# Reading an antibody interface, one substitution at a time

The target, the molybdopterin synthase sulfur carrier subunit from Verrucomicrobiota: MRIKVQFFSYFRDLAGCDGGVEEVPEGASVSVLLARLMARHPRLAAADRCALVAVGVDYAARDRVLADGDEVSLFPPVQGG

The starting binder, an antibody Fv: VH: EVQLVQSGGDLVQPGGSLRLSCAVSGFTVSSRISTWVRQAPGRGLEWVSLIIPSGLKVYADSVKGRFTISRDNSKNTLYLQMNSLRVEDTAVYYCARPDDDNPGTDALVYWGQGTLVTVSS VL: DIQMTQSPSALSASVGDRVTITCQASQDIHKYVNWYQQKPGKAPKLLIYDASNLQTGVPSRFSGGGSGTDFTFTISSLQPEDIATYYCHQDFTPLWTFGQGTKVELK

The predicted pose of the binder on its target:
């Protein structure tokens, strides 16, 4: 299935782009998506644990199951929030 | 030509409600971040809210639970629904957005002219 | 929240003077600071984005610098039309913040 990814702020620098489409297995979670993004964009690995992740209109936990065509947005972490 | 045309400002009593509108032309309202920024009389700029292309909404603590940012893609319009208004919400409200032609930054290139909201008994 | 502390709050300068305004973030925000100019009764205008990039159509006397927590904004030779209030703004996190502003006046 295909996931639309958008990088925000410092994550654009780490990825070298503002986003793209990522293919993941059917039923994949956010954590599976993040692992594939780290493989494609190695500089993201240092920030992976702390990234804020949104799926569509909601912030999402890493165990959130994705659906085909979901739009996932990634932000740098916020201290205390 | 990009334009952000604002409307909906008024004088309201504390506890009242008001909806601000920001009609966007030149760009699709959902292509980039859209934001509301306010300025109380004689004061500095205060960020109020934003909505990102996926529809995620983010709010300043001072308005969370009372204000709702939204958009209507068919009308190419951004909204701010303000409920439970307080005297301290009195401000000029601006809508603003980045340029579609510079996707590497969210810096606010296009601004509406501002609309005054006065909350007074 | 990331606090943006702007300095000074106000300054007076003569035409031709070099003007420097600083902005300090409460945490590392890399380059993710923008600078706006606002004249009375008008909407803000973007001058500098991502710490040091000059926005299209902005005169070259405006510049910005810094990274991490300490940022500067400079007008190399003040002009009468530069009398305004200047704001820094961070967009590093989804919770945006502005500095308190710096009012620039003619001496």
């Amino acid at each position: 299935m295909r996931i639309k990814v958008q990088f925000f702020s410092y994550f654009r620098d780490l990825a070298g782009c503002d986003g793209g489409v990522e293919e993941v297995p059917e039923g994949a979670s956010v954590s599976v998506l993040l692992a594939r993004l780290m493989a494609r964009h190695p500089r993201l690995a240092a920030a992976d644990r702390c990234a804020l992740v949104a799926v569509g209109v909601d912030y999402a936990a890493r165990d959130r199951v994705l659906a085909d065509g979901d739009e996932v947005s990634l932000f740098p972490p916020v201290q205390g929030g | 030509e990009v334009q952000l045309v604002q409307s909906g400002g008024d004088l309201v009593q504390p506890g009242g409600s008001l909806r601000l509108s920001c009609a966007v032309s030149g760009f699709t309202v959902s292509s980039r971040i859209s934001t509301w920024v306010r300025q109380a009389p004689g004061r500095g700029l205060e960020w109020v809210s934003l909505i990102i292309p996926s529809g995620l909404k983010v709010y300043a603590d001072s308005v969370k639970g009372r204000f709702t940012i939204s958009r209507d893609n068919s009308k190419n319009t951004l909204y701010l629904q303000m409920n439970s208004l307080r005297v301290e919400d009195t401000a000029v409200y601006y809508c603003a957005r980045p340029d579609d032609d510079n996707p590497g930054t969210d810096a606010l290139v296009y601004w509406g002219q501002g609309t005054l909201v006065t909350v007074s008994s | 929240d990331i606090q943006m502390t702007q300095s000074p709050s106000a300054l007076s300068a003569s035409v031709g003077d070099r003007v420097t305004i600083t902005c300090q973030a409460s945490q590392d925000i890399h380059k993710y600071v923008n600078w706006y100019q606002q004249k009375p009764g008008k909407a803000p205008k973007l001058l500098i984005y991502d710490a040091s990039n000059l926005q299209t159509g902005v005169p070259s006397r405006f510049s910005g610098g810094g990274s991490g927590t300490d940022f500067t904004f400079t007008i190399s030779s003040l002009q009468p039309e530069d009398i305004a209030t200047y704001y820094c703004h961070q967009d590093f996190t989804p919770l945006w913040t502005f500095g308190q502003g710096t009012k620039v006046e003619l001496k």

The site spans a strand surface around target F8 and F75, a helix carrying Y10, R12 and D13, and neighboring loops. Heavy CDR-H2 lies against the strands and the G56–Y59 loop, CDR-H3 meets R12, and the light chain reaches from S9 and D13 to Q79.

Binder residues are labelled heavy or light and numbered sequentially along each chain, with no antibody numbering scheme. Unlabelled residues belong to the target. Each candidate is compared with the working design, the best one so far. All structures and effects of substitutions here are computed predictions, not measurements.

## 1. Heavy I33K

Q: Heavy I33, in CDR-H1, packs against target F8. What happens with lysine there?

A: The candidate is predicted to bind much more weakly. The lysine still touches F8, and heavy G104 gains a backbone hydrogen bond to R12. A long, charged side chain is probably costly beside an aromatic ring, where it may be shielded from water.

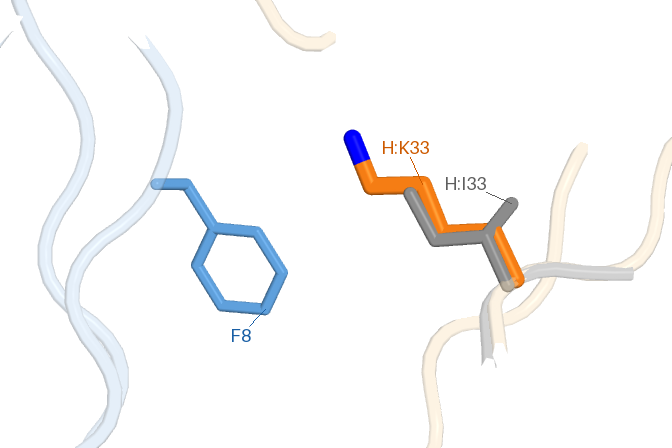
Heavy I33K beside target F8, with the old side chain in gray, the new one in orange and target residues in blue. These views use one predicted model apiece and draw its polar contacts as dashes; a bond that most other predictions lack is treated as absent in the text.

## 2. Heavy L56N

Q: Heavy L56, in CDR-H2, nestles among target A54, V57, D58, Y59 and F75. How does asparagine fare?

A: Predicted binding is far weaker, and the antibody can no longer be placed reliably. Asparagine is close to leucine in size, so the likely trouble is a polar amide in a largely hydrophobic pocket.

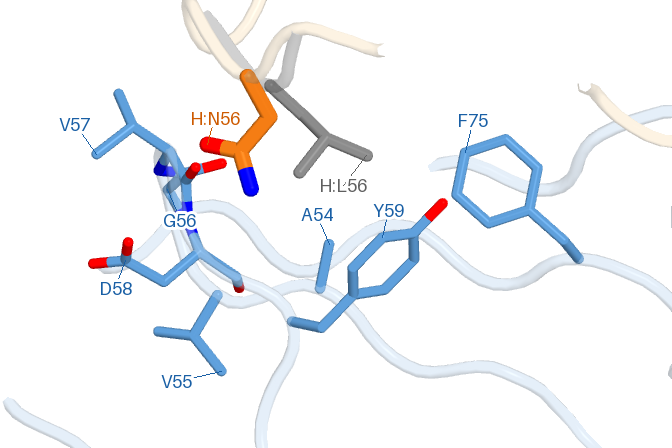
Heavy L56N, laid onto the earlier design's pose, with target A54 through Y59 and F75.

## 3. Heavy I52R

Q: Heavy I52, also in CDR-H2, touches both F8 and F75 on the target. What does arginine do?

A: This candidate is expected to bind much more weakly, and its position on the target is uncertain. Isoleucine's compact hydrocarbon plausibly suits these rings better than a large, charged group.

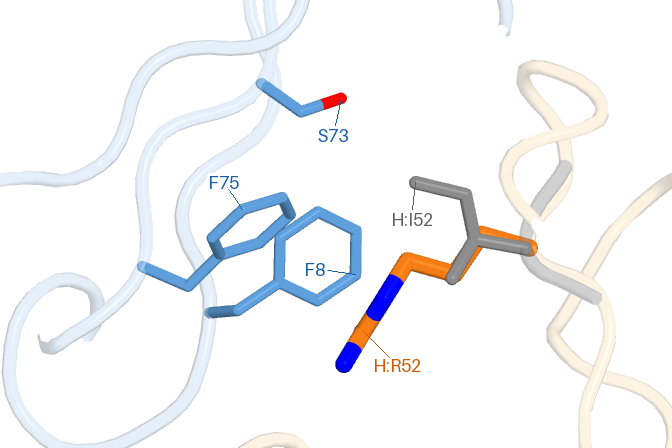
Heavy I52R with target F8, S73 and F75.

## 4. Heavy P103Y

Q: Heavy P103, in CDR-H3, only grazes target R12 and D18. Does tyrosine make a difference?

A: Predicted binding stays about the same, so proline remains. The tyrosine packs against D18 and its backbone hydrogen-bonds to R12, but these additions bring no evident benefit.

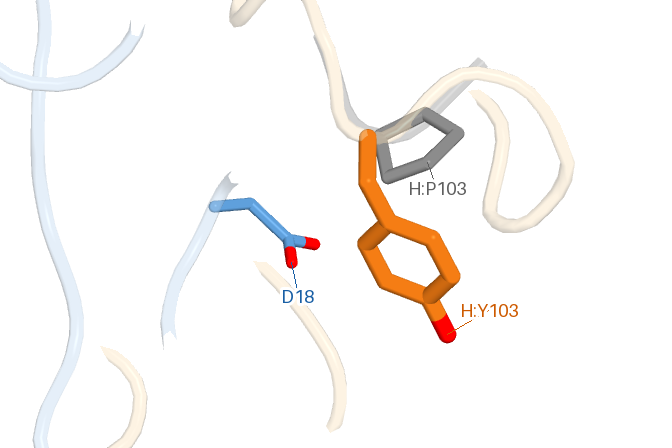
Heavy P103Y beside target D18.

## 5. Heavy S54P

Q: Heavy S54, in CDR-H2, hydrogen-bonds to the backbone of target G56 and rests against G56 and E71. What follows from a proline?

A: The antibody is predicted to bind far more weakly, with no trustworthy binding arrangement. Proline has neither a hydroxyl nor a backbone NH to donate, and its ring may also distort the loop.

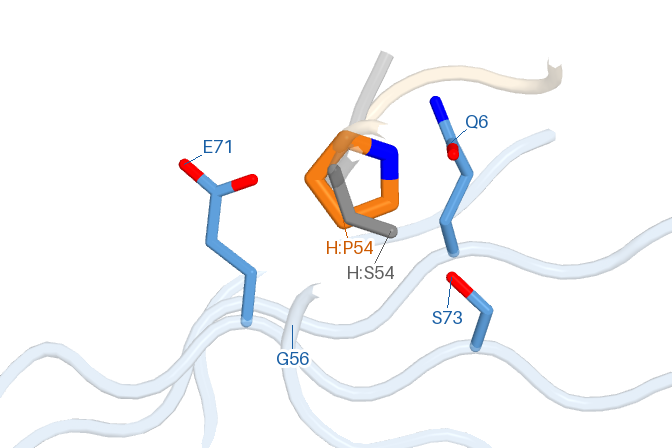
Heavy S54P with target Q6, G56, E71 and S73.

## 6. Light L95E

Q: Light L95, in CDR-L3, has no lasting contact with the target. What does glutamate change?

A: The candidate is predicted to bind more tightly and becomes the working design. The glutamate makes no stable contact either, but neighboring light P94 now touches target L52. The effect may be indirect, perhaps through the way the loop sits.

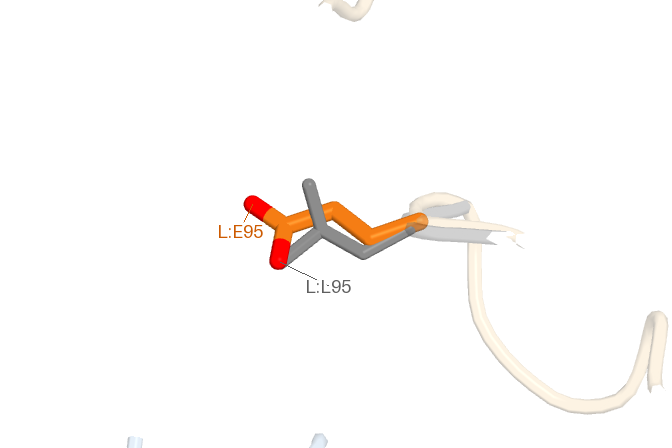
Light L95E, with no target residue close enough to be drawn.

## 7. Heavy R32E

Q: Heavy R32, in CDR-H1, sits near another positive charge, target R12. What if its charge is reversed?

A: It is predicted to bind more weakly, so arginine stays. The glutamate forms no salt bridge with R12, or any other persistent target contact. Removing a repulsion sounds helpful, and the contacts do not explain the loss.

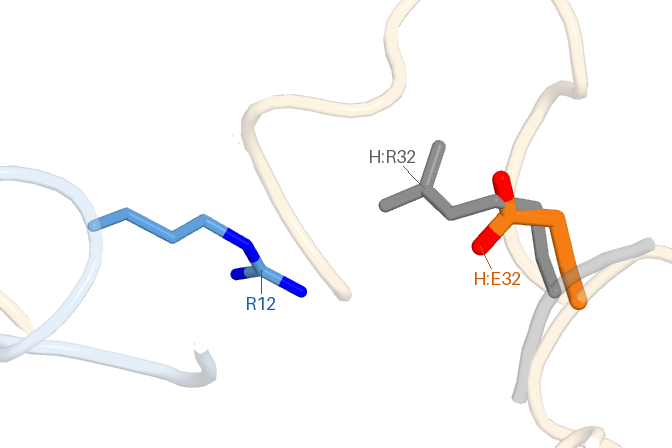
Heavy R32E near target R12.

## 8. Heavy P53Y

Q: Heavy P53, in CDR-H2, lies against target Q6. How does tyrosine compare?

A: Much weaker binding is predicted, even though the tyrosine keeps Q6 and also reaches E71. Proline may hold this loop in a useful shape, or the larger ring may crowd the interface.

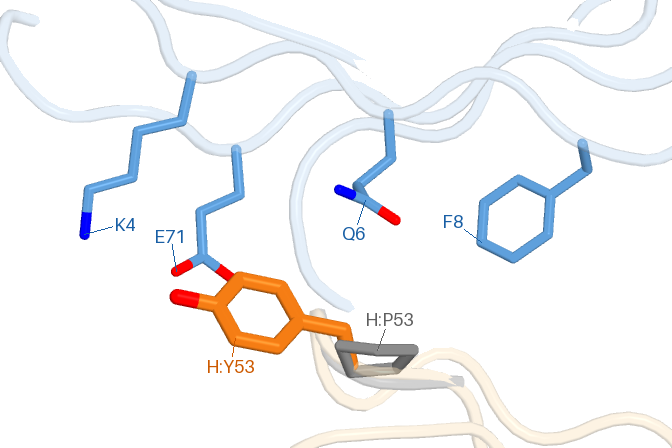
Heavy P53Y with target K4, Q6, F8 and E71.

## 9. Light P94K

Q: Light P94, in CDR-L3, contacts target L52 and F75. What is the effect of lysine?

A: The candidate is expected to bind about as tightly as before and is set aside. Lysine retains those contacts and adds packing and a hydrogen bond with Y59. The cost of confining its charged end may offset the gain.

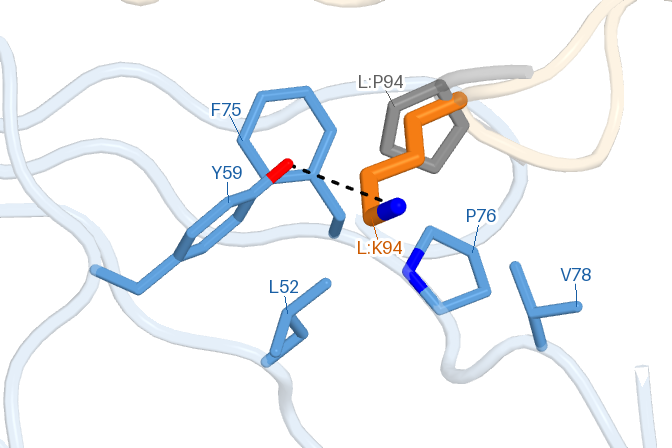
Light P94K with target L52, Y59, F75, P76 and V78.

## 10. Light Q27Y

Q: Light Q27, in CDR-L1, leans on target Q79 and hydrogen-bonds to its backbone. What happens with tyrosine?

A: Predicted binding hardly moves, and glutamine stays. Tyrosine keeps the packing without the hydrogen bond, suggesting that this bond at the site's edge contributes little.

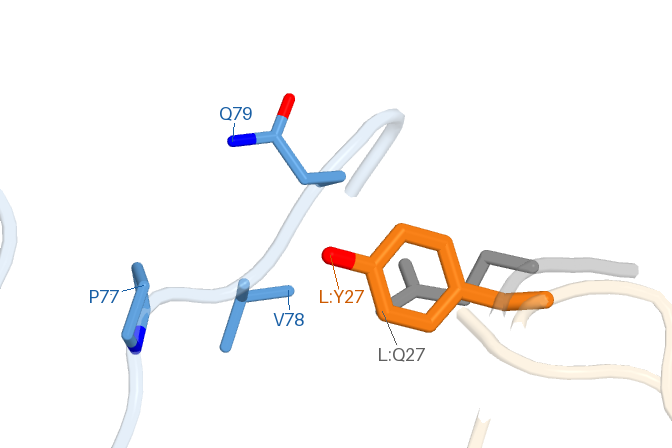
Light Q27Y with target P77, V78 and Q79.

## 11. Light F92Q

Q: Light F92, in CDR-L3, packs against target Y10 and P76 while its backbone hydrogen-bonds to S9. How does glutamine do?

A: Binding is predicted to be essentially unchanged, so phenylalanine is retained. The packing disappears but the backbone bond survives, implying that the ring is dispensable.

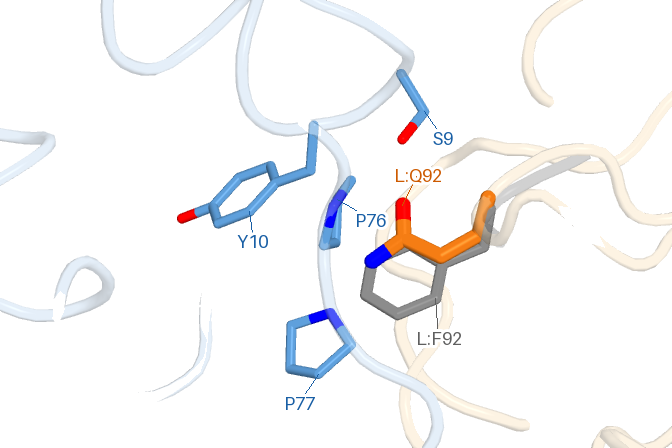
Light F92Q with target S9, Y10, P76 and P77.

## 12. Heavy G104M

Q: Heavy G104, in CDR-H3, just brushes target R12. What does methionine do here?

A: This candidate is predicted to bind more tightly and takes over as the working design. Methionine lies against R12, C17 and D18. Its flexible, nonpolar side chain probably covers surface that glycine leaves bare.

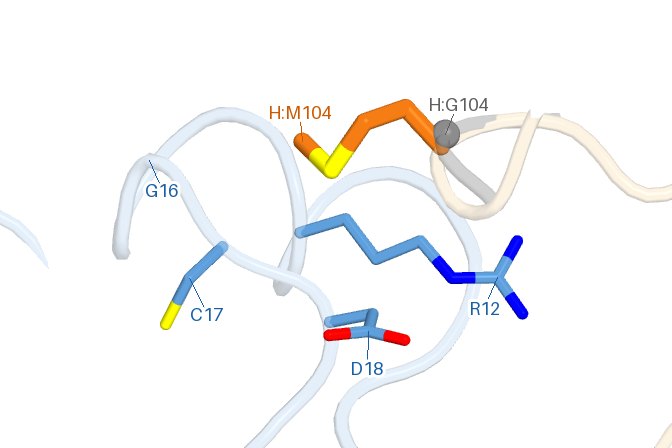
Heavy G104M with target R12, G16, C17 and D18.

## 13. Light P94I

Q: Light P94 still rests on target L52 and F75. What about isoleucine?

A: Tighter binding is predicted, and the substitution joins the working design. Isoleucine keeps F75 but loses L52, so the contacts alone do not account for the gain. A branched, uncharged side chain may fit the ring better than proline or lysine does.

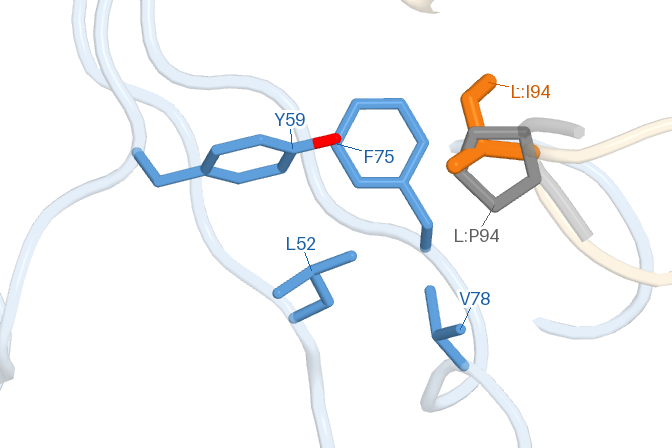
Light P94I with target L52, Y59, F75 and V78.

## 14. Light Y32H

Q: Light Y32, in CDR-L1, touches target S9 and Y10 and hydrogen-bonds to D13. How does histidine compare?

A: The two are predicted to bind about equally, and tyrosine stays. Histidine, another polar ring, makes the same contacts. Elsewhere, light K31 loses its salt bridge with D13 and heavy P53 picks up F8.

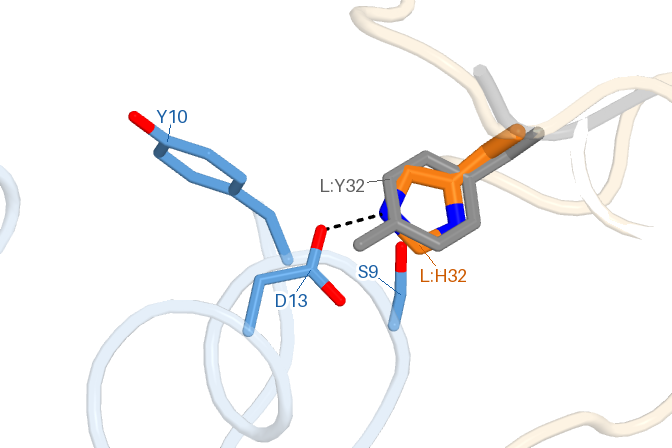
Light Y32H with target S9, Y10 and D13.

## 15. Heavy I33V

Q: Heavy I33 continues to pack against target F8. What happens with valine?

A: Predicted binding holds level, and isoleucine is kept. The shorter valine has no consistent target contact, so touching F8 from here seems optional. Lysine's earlier penalty therefore more likely reflects its charge or length.

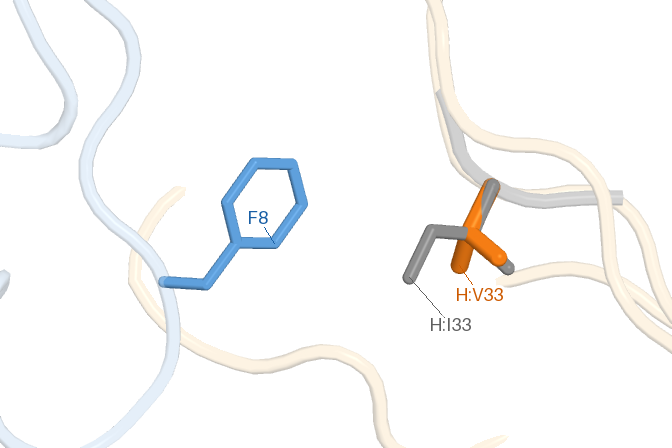
Heavy I33V beside target F8.

## 16. Heavy N102D

Q: Heavy N102, in CDR-H3, makes no regular contact with the target. Does aspartate change anything?

A: No real change in binding is predicted, and asparagine remains. Aspartate does not engage the target either, which probably leaves its charge with little to do.

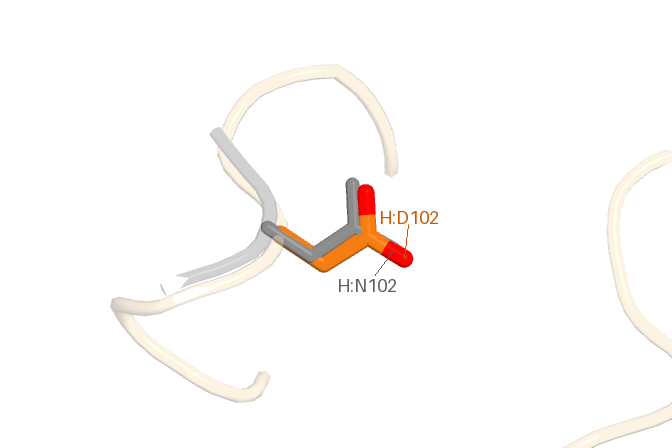
Heavy N102D, with no target residue near enough to be shown.

## What this target wants from a binder

The best design carries light L95E, heavy G104M and light P94I: VH: EVQLVQSGGDLVQPGGSLRLSCAVSGFTVSSRISTWVRQAPGRGLEWVSLIIPSGLKVYADSVKGRFTISRDNSKNTLYLQMNSLRVEDTAVYYCARPDDDNPMTDALVYWGQGTLVTVSS VL: DIQMTQSPSALSASVGDRVTITCQASQDIHKYVNWYQQKPGKAPKLLIYDASNLQTGVPSRFSGGGSGTDFTFTISSLQPEDIATYYCHQDFTIEWTFGQGTKVELK

It is predicted to bind much more tightly than the start, and its interface is modelled with confidence.

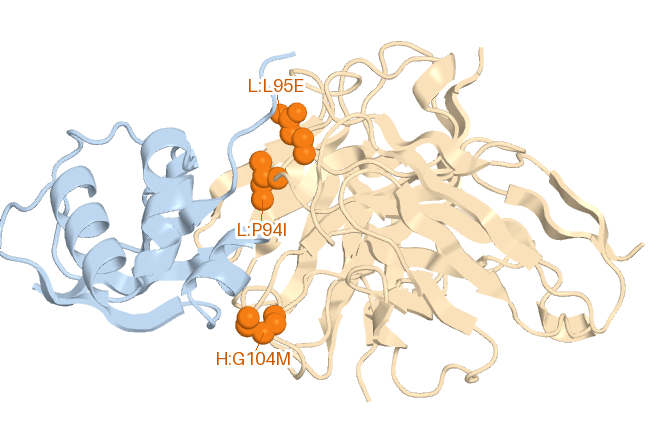
The final complex, with the target in pale blue, the binder in pale orange and side chains that differ from the start as orange spheres.

The predictions favor an intact CDR-H2: hydrophobic heavy I52 against target F8 and F75, hydrophobic heavy L56 in the pocket by Y59, proline at heavy 53, and small, hydrogen-bonding heavy S54 at G56. They also favor a flexible nonpolar side chain at heavy 104, a branched hydrophobic one at light 94 and, for less clear reasons, glutamate at light 95.

Around the target's helix, the design keeps heavy D106 paired with R12, though that salt bridge is untested, and either polar ring tried at light 32 serves D13. Light 27 and 92 and heavy 102 and 103 tolerate the substitutions tried.

The predictions argue against long positive side chains at heavy 33 and 52, a polar amide at heavy 56, tyrosine at heavy 53, proline at heavy 54 and charge reversal at heavy 32. Added contacts alone are an unreliable guide to tighter predicted binding.